Client: How does a nanobody grip a surface where greasy side chains lie among polar groups and exposed backbone, all needing suitable partners once water is displaced? That is the problem on this putative bacterial pterin-4-alpha-carbinolamine dehydratase.

The target sequence is: MNPLSRSSCEACSAGSKALSAEQCTALLQQLPGWQLSSTDGMAQLSKTYLFSNFSQALAFSNQVGSISEAQNHHPQLVTEWGKVTVRWWTHALAGLHRNDFIMAARTDDLAQHAEGLKSS

The starting nanobody is: QVKLQQSGGGLVQPGGSLRLSCAASESISGIVMMGWYRQAPGNQRELVATIFTDDITMYADSVKGRFTISRDNAKNTVYLQMNNLEPGDTAVYYCNLLVQINPYSRKNYWGQGTQVTVSS

Co-folded model of the target and the binder:
């Protein structure tokens, strides 16, 4: 039960402020399995989830898509046989916002109830 | 157990440079981030710099452009190059590793601290 997943997302606008180094570091400590990655110079939160087969991986990806549409904040999803990689970042900031960490925690909550999730 | 051994530091005049090193006693898999913190007498510990798994770096505003964090994975070592030092940089510097120890938990490791004194 991660209290971060219960936090409200802020309105996402071009005027929103990117997180400081201290804020990112502290938030990342609360998210086991999440790491920072870089794509085109943009920092992203990234986690890979393992599943028993492709169908269960795809079903999980669709669940993440549903919460993404509800929040109007969208990740990269890479669905492979038995594996989903999820990446969150804020396009308007070319980097990370607190909302990305909130959505990462909500992604973990979805995974806890996903059929076929493997413990690594 | 993993131990972090710090070296470098000492007394330097304003405008001078120092390089801090922090070596792990053994190769560590699962490092999420490496960082440097500092604490001056009477102050709270503050983040100075962090390097993440994809070589993404972040810095406190007070040290941007003067300090550079780097790592050498072959030597299990993280470095802090400190240039153009100011009296306000005087502090005990601590290295930190955040390590994913299993799918559900992470552990912080701290070095013993290294005194940096900037005085004319």
């Amino acid at each position: 039960m991660n209290p971060l997943s219960r936090s409200s997302c802020e309105a996402c606008s071009a005027g929103s402020k990117a997180l400081s180094a201290e804020q990112c570091t502290a938030l990342l400590q609360q998210l086991p399995g999440w790491q920072l990655s870089s794509t085109d110079g943009m920092a992203q939160l990234s986690k890979t989830y393992l599943f028993s087969n492709f169908s269960q991986a795809l079903a999980f990806s669709n669940q993440v898509g549903s919460i993404s549409e509800a929040q109007n904040h969208h990740p990269q999803l890479v669905t492979e046989w038995g594996k989903v990689t999820v990446r969150w970042w804020t396009h308007a900031l070319a980097g990370l916002h607190r909302n990305d960490f909130i959505m990462a925690a909500r992604t973990d909550d979805l995974a806890q109830h996903a059929e076929g999730l493997k413990s690594s | 157990q993993v131990k972090l051994q710090q070296s470098g530091g000492g007394l330097v005049q304003p405008g001078g440079s120092l390089r801090l090193s922090c070596a792990a006693s053994e190769s560590i898999s699962g490092i999420v981030m490496m960082g440097w913190y500092r604490q001056a007498p009477g102050n709270q510990r503050e983040l100075v710099a962090t390097i993440f798994t994809d070589d993404i770096t972040m810095y406190a505003d007070s040290v941007k452009g003067r300090f550079t964090i780097s790592r050498d994975n072959a030597k299990n070592t993280v470095y802090l190059q400190m240039n153009n030092l100011e009296p306000g940089d005087t502090a005990v510097y601590y290295c930190n590793l955040l390590v994913q120890i299993n799918p559900y938990s992470r552990k912080n490791y701290w070095g013993q601290g290294t005194q940096v004194t900037v005085s004319s």

Consultant: Every structure and every verdict on binding here is computed rather than measured. Numbering runs sequentially along each chain, with no antibody scheme. Each step changes the incumbent, meaning the best binder so far.

Client: What comes of T50S, Q100M and N108W?

Consultant: Computed binding goes down sharply. In the incumbent, binder Thr50 in CDR2 hydrogen-bonds to target Thr25, and Gln100 in CDR3 to the backbone of target Gly33. Methionine's side chain cannot replace an amide's hydrogen bonds, which may matter, but the variant has no reliable placement, so its contacts are unknown.

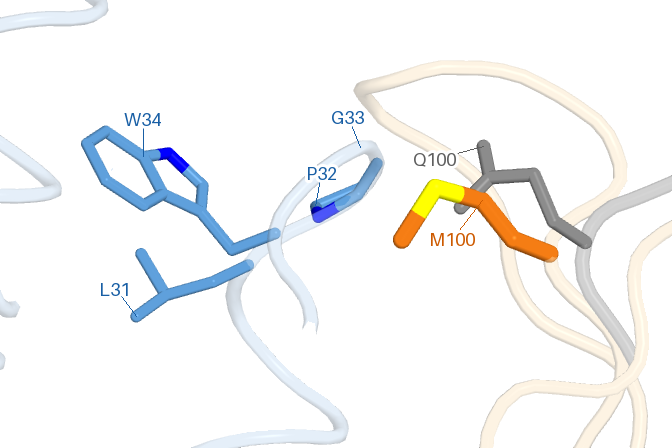
Q100M overlaid on the incumbent's pose near target Pro32 and Gly33, with the old side chain gray, the new one orange and target residues blue. In every panel, a dashed line is a polar contact in that particular model; the text goes by what most predictions agree on, which may be fewer bonds.

Client: And F52W, D54R, Y59R and P103Q?

Consultant: They are predicted to be tolerated, without gain, so the incumbent stays. In CDR2, Trp52 keeps phenylalanine's contacts with target Leu28 and Leu36 and adds Thr25. Binder Arg54 loses aspartate's bond to the target's Ser38 backbone, and CDR1 sheds contacts too. Gains and losses may cancel.

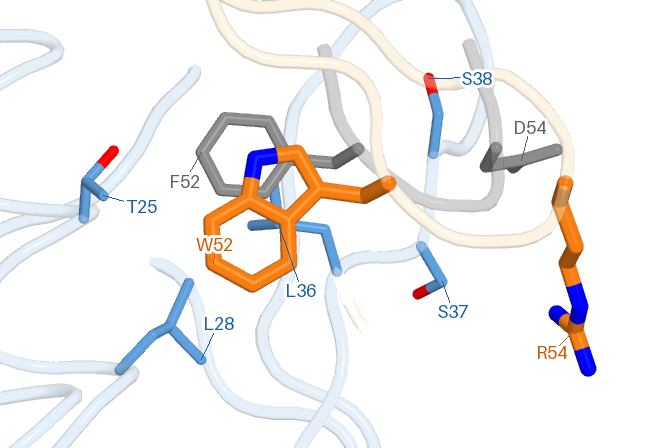
F52W and D54R beside target Thr25, Leu28, Leu36, Ser37 and Ser38.

Client: How about F52Y, T53S and L98H?

Consultant: That variant scores far below the incumbent. Binder Tyr52 adds a hydrogen bond to target Thr25, while Ser53 bonds to target Gln35 instead of the Leu36 backbone. In CDR3, His98 meets target Gln29 as leucine does, though with a more polar group. These contacts do not readily explain so large a fall.

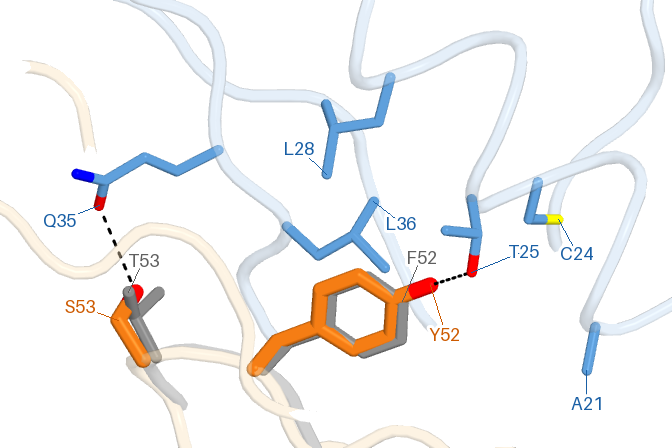
F52Y and T53S with target Thr25, Leu28, Gln35 and Leu36.

Client: What does F52L with Y59S do?

Consultant: The pair is predicted to weaken binding greatly. Binder Leu52 reaches target Leu36 but no longer Leu28, and binder Thr53 loses its bond to the target backbone. Binder position 59 only grazes target Ala21 either way, so I suspect the missing ring, which spans both leucines.

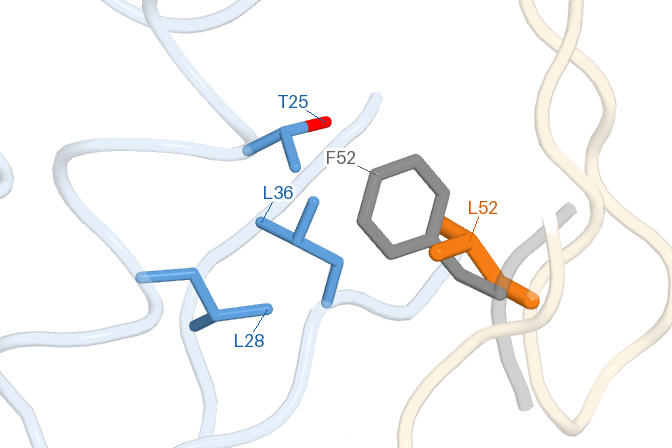
F52L beside target Thr25, Leu28 and Leu36.

Client: Suppose the changes are V32M, T50L, M58L and L98S.

Consultant: Computed binding drops steeply, and no trustworthy pose emerges. All four original binder residues meet one target helix: Val32 at Leu28, Thr50 at Thr25, Met58 at Ala21 and Cys24, and Leu98 at Gln29. Reshaping them together, and removing a hydrogen-bonding hydroxyl, plausibly spoils that fit.

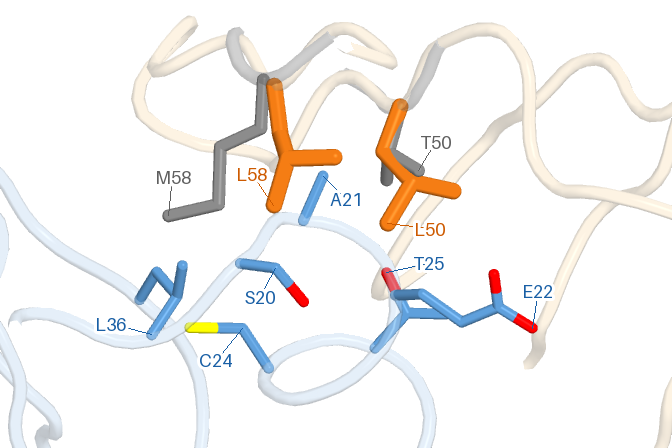
M58L and T50L overlaid on the incumbent's pose near target Ala21, Cys24 and Thr25.

Client: And V32A, F52L and L98F?

Consultant: This set is predicted to be very damaging. Binder Val32 and Phe52 both cover target Leu28, so shrinking them could leave it exposed, while binder Phe98 adds bulk where leucine meets target Gln29. The variant's position is too uncertain to confirm either idea.

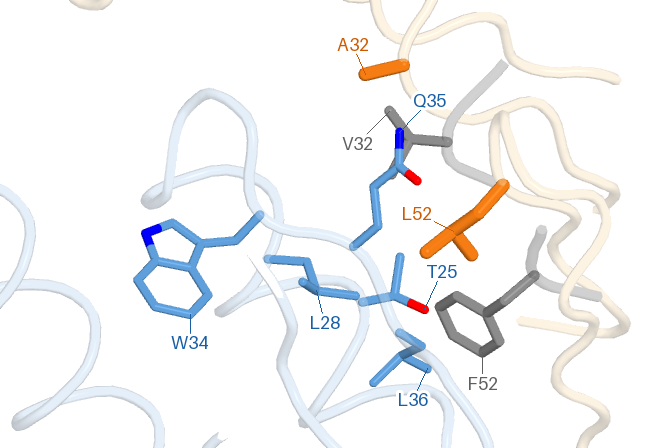
F52L and V32A with target Leu28, Trp34, Gln35 and Leu36.

Client: What about F52I, D54H, S105L and R106H?

Consultant: The result scores far lower, with no dependable pose. In the incumbent, CDR3's Arg106 hydrogen-bonds to the backbone of target Leu28, Leu31 and Trp34. Histidine is probably too short to do the same, although the binder also loses its Phe52 ring, so the blame cannot be separated.

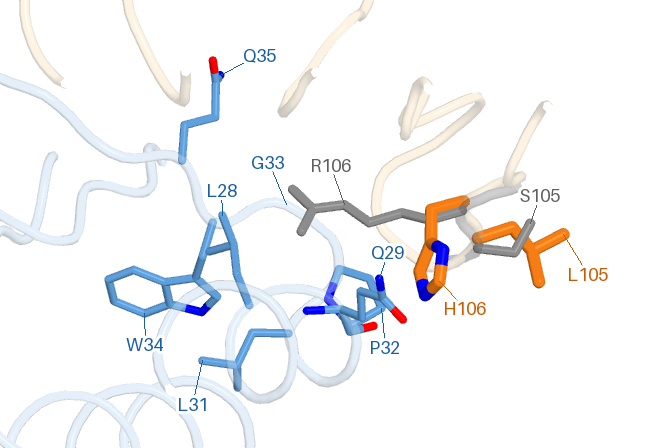
R106H and S105L overlaid on the incumbent's pose near target Leu28, Leu31, Pro32 and Trp34.

Client: How do D54L, Y59F and Q100Y fare?

Consultant: They are predicted to weaken binding severely. Binder Asp54 and Gln100 bond to the target backbone at Ser38 and Gly33, respectively. Leucine has no polar side-chain group and tyrosine holds its hydroxyl farther out, so both bonds may go, but the new complex is too uncertain to tell.

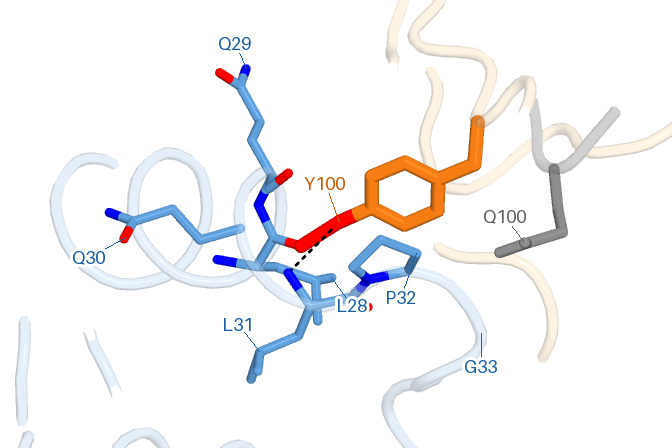
Q100Y beside the target stretch from Leu28 to Gly33.

Client: And T50S, T53V and L98A?

Consultant: Computed binding goes far down, without a credible pose. Valine resembles binder Thr53 in shape but lacks a hydroxyl to offer the backbone of target Leu36. Alanine removes most of the side chain lying against target Gln29. Either loss could contribute, as could T50S.

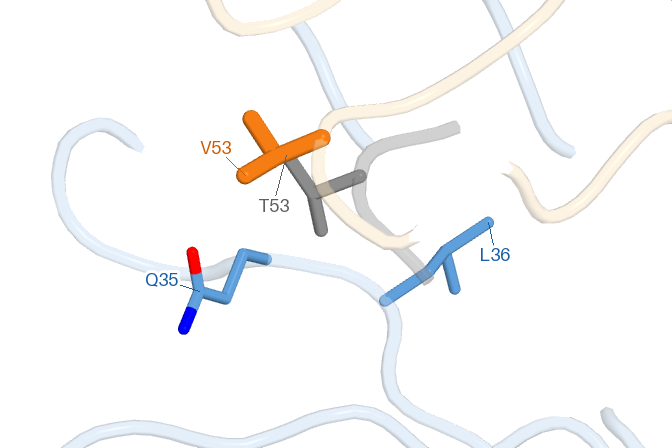
T53V next to target Gln35 and Leu36.

Client: What happens with F52Y, D54F and I56V?

Consultant: That combination scores far below the incumbent and has no settled placement. Binder Ile56 rests against target Leu36, Ser37, Ser38 and Ala43, a space valine may underfill. Binder Phe54 also brings a large hydrophobic ring to a spot facing those serines.

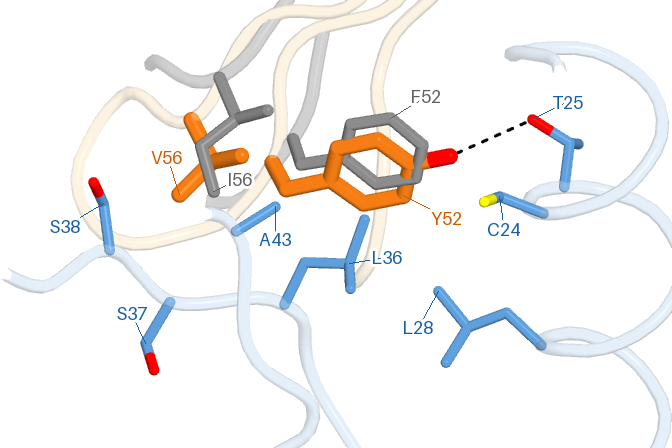
I56V and F52Y with target Thr25, Leu28, Leu36, Ser38 and Ala43.

Client: What about N102S and P103G, both in CDR3?

Consultant: Computed binding goes down. Binder position 102 has no lasting contact either way, and Pro103 only brushes target Pro32 and Ser120, with glycine still brushing the latter. The contacts explain little, but swapping rigid proline for flexible glycine may loosen the loop.

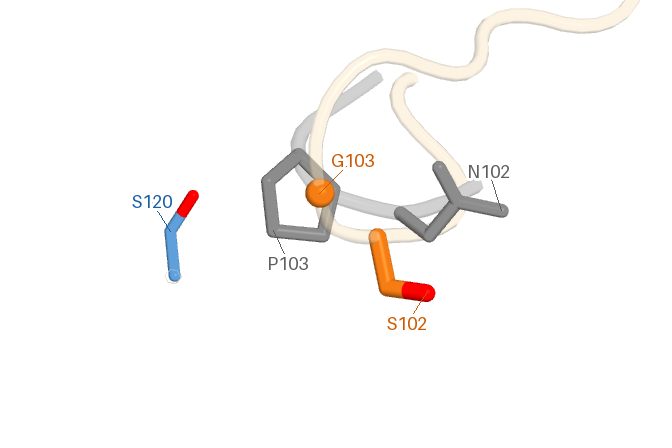
P103G and N102S near target Ser120.

Client: How do F52E, D54A and Y104S compare?

Consultant: They are predicted to be highly damaging. Binder Glu52 loses target Leu28 and puts a charge against greasy Leu36, a likely penalty. Binder Thr53 and Ala54 no longer bond to the target backbone, while position 104 stays on the fringe of the interface.

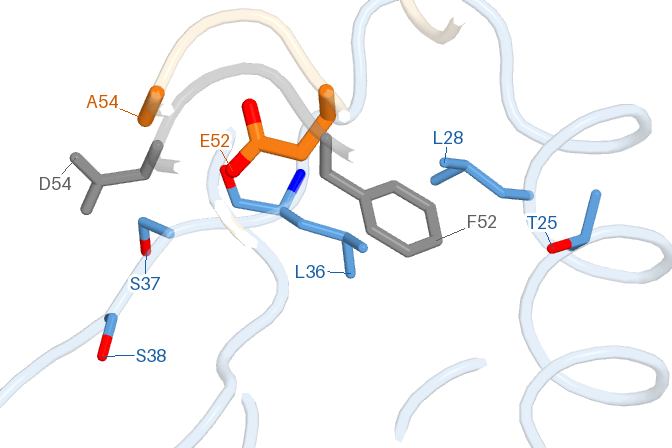
F52E and D54A beside target Leu28, Leu36, Ser37 and Ser38.

Client: And F52Y with D54A?

Consultant: This pair is predicted to strengthen binding, and the variant becomes the incumbent. Binder Tyr52 retains both target leucines, reaches Cys24 and hydrogen-bonds to Thr25. Binder Ala54 gives up the bond to target Ser38 but stays against Ser37, perhaps sparing the cost of partly burying a charge. Each change also appears in a much lower-scoring variant, so the accompanying changes evidently matter.

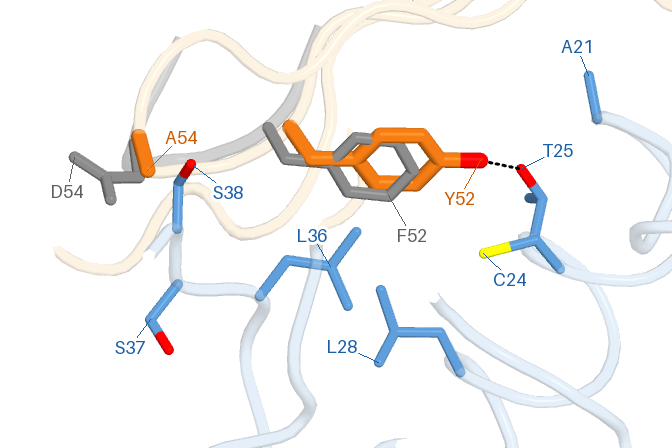
F52Y and D54A with target Cys24, Thr25, Leu28, Leu36 and Ser37.

Client: On that incumbent, what do P103L, Y104F and R106Q do?

Consultant: Computed binding goes up, and all three are carried forward. Binder positions 103 and 104, previously marginal, now engage a second patch. Leu103 lies against target Lys47, Tyr49 and Leu117, and its backbone bonds to Lys47. Binder Phe104 settles against target Asp108, Ala111, Gln112 and Leu117. Binder Gln106 still bonds to the target backbone, now at Leu28, Gln29 and Gly33. The extra buried surface is a plausible cause, though no change is tested alone.

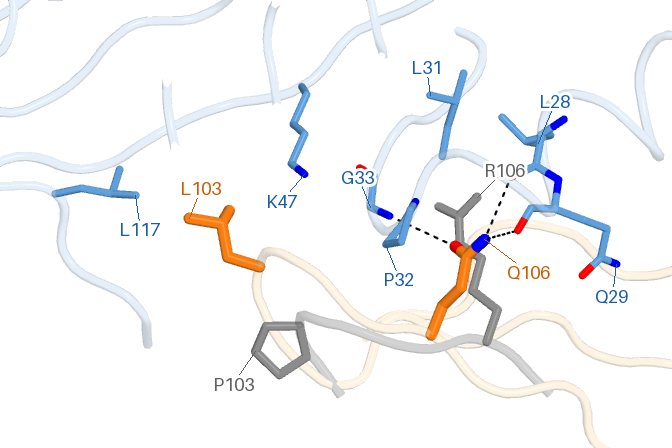
R106Q and P103L with target Leu28, Gln29, Gly33, Lys47 and Leu117.

Client: What follows from V32A, A54S, L98P and L103F?

Consultant: The variant scores far below the incumbent. Binder Phe103 keeps target Lys47 and Tyr49 but trades Leu117 for Ser119. Binder Ala32 and Pro98 hardly reach target Gln35 and Gln29, respectively, and binder Ser54 takes over Thr53's bond to target Leu36. Proline may also distort the base of CDR3, since it constrains the backbone and lacks an amide hydrogen.

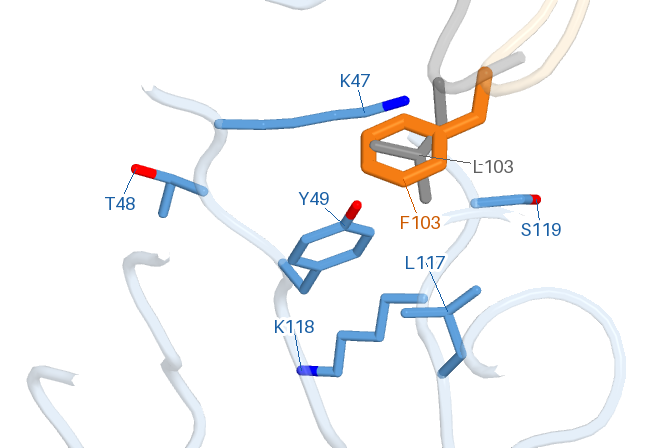
L103F near target Lys47, Tyr49, Leu117 and Ser119.

Client: And Y52F, T53S, Q100N and N102S?

Consultant: Together they are predicted to be advantageous, giving a new incumbent. Binder Phe52 loses the bond to target Thr25 but covers Cys24, Leu28 and Leu36, so tyrosine's hydroxyl appears dispensable. This time binder Ser53 keeps the bond to the target's Leu36 backbone. Where Gln100 merely rests against target Gly33, the shorter Asn100 bonds to the backbone of both Gly33 and Trp34, which may outweigh the bonds that binder Gln106 loses. Binder Ser102 makes only glancing contact.

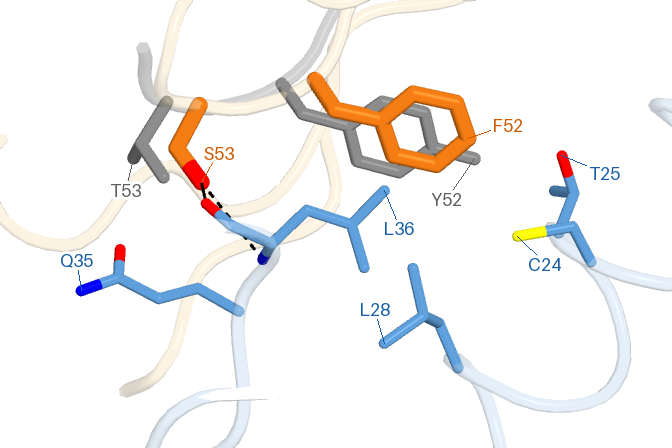
Y52F and T53S beside target Cys24, Thr25, Leu28 and Leu36.

Client: What is the effect of N100S with S102P?

Consultant: It is predicted to weaken binding. Binder Ser100 loses both bonds to the backbone of target Gly33 and Trp34, probably for lack of reach. Binder Pro102 scarcely meets the target but might reshape the loop, as its neighbour Leu103 stops nestling against target Lys47 and Tyr49.

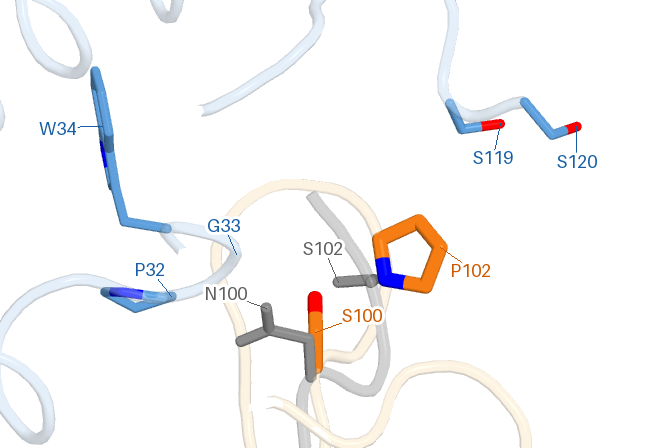
N100S and S102P near target Gly33, Trp34, Ser119 and Ser120.

Client: How about V32S and N100D?

Consultant: That pair scores below the incumbent. In CDR1, polar Ser32 keeps target Gln35 but lets go of Leu28. Binder Asp100 retains the bond to target Gly33 and loses the one to Trp34. Aspartate matches asparagine in size, but its charged side chain cannot donate a hydrogen bond, which may suit this backbone less well.

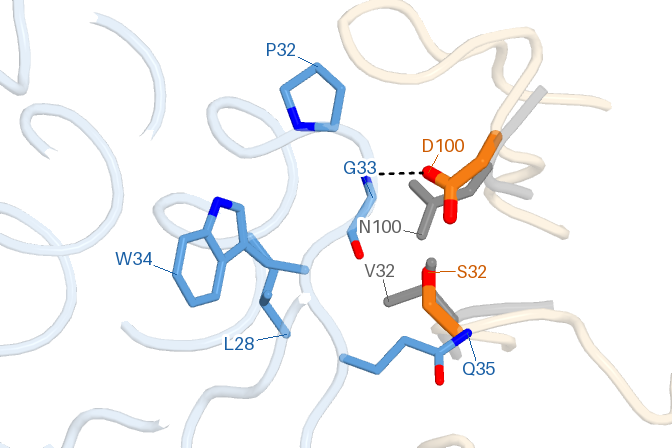
N100D and V32S with target Leu28, Gly33, Trp34 and Gln35.

Client: And M33F with Q106W?

Consultant: Computed binding goes down. Binder Trp106 adds bonds to the backbone of target Leu28, Gln29 and Leu31. In CDR1, however, Phe33 meets only target Leu28, where flexible methionine also spans Thr25 and Gln29, and binder Val32 loses its contacts. The CDR1 losses may outweigh the new bonds.

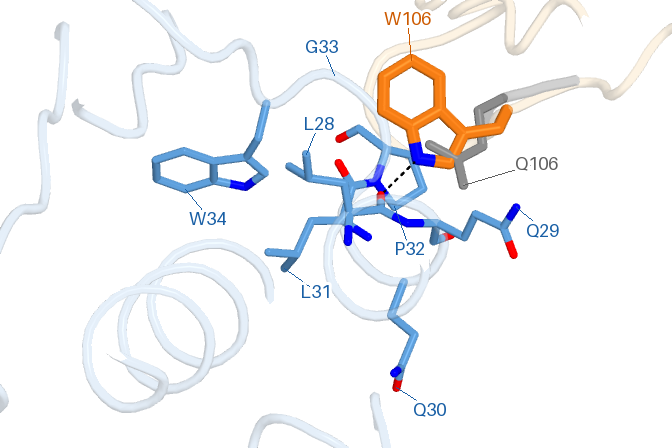
Q106W beside target Leu28, Gln29, Leu31 and Pro32.

Client: Which design is best overall?

Consultant: The incumbent carrying T53S, D54A, Q100N, N102S, P103L, Y104F and R106Q, with position 52 back at phenylalanine. It scores far above the start, and its interface is predicted with confidence.

Its sequence is: QVKLQQSGGGLVQPGGSLRLSCAASESISGIVMMGWYRQAPGNQRELVATIFSADITMYADSVKGRFTISRDNAKNTVYLQMNNLEPGDTAVYYCNLLVNISLFSQKNYWGQGTQVTVSS

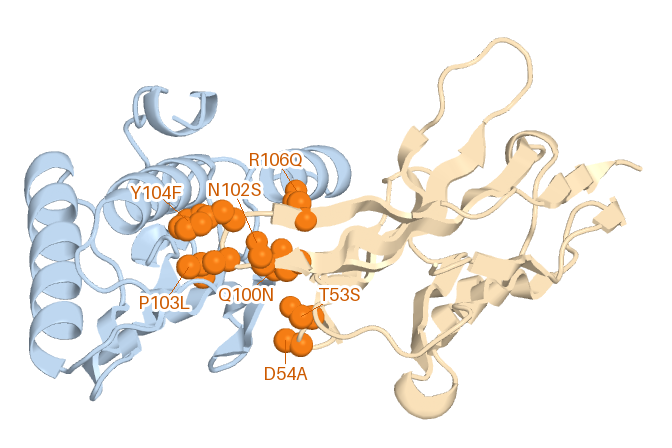
The whole final complex, with the target pale blue, the binder pale orange and the side chains that differ from the start as orange spheres.

Client: So what does this target want from a binder?

Consultant: The predictions favor a hydrophobic centre, with an aromatic ring at binder position 52 across target Leu28 and Leu36. Around it, binder Val32, Met33, Leu47, Met58 and Leu98 cover the target helix, and Ile56 the adjacent strand. For exposed backbone they favor polar partners of matching length: a small hydroxyl at binder 53 for target Leu36, and asparagine at binder 100 for target Gly33 and Trp34. Alanine suffices at binder 54, and glutamine at 106. Hydrophobic binder Leu103 and Phe104 extend the interface to the patch around target Leu117.

They disfavor aliphatic or charged residues at binder 52, smaller residues at 32, replacing Leu98, and losing the amide at 100. Since the changes always come in groups, each of these preferences is an inference.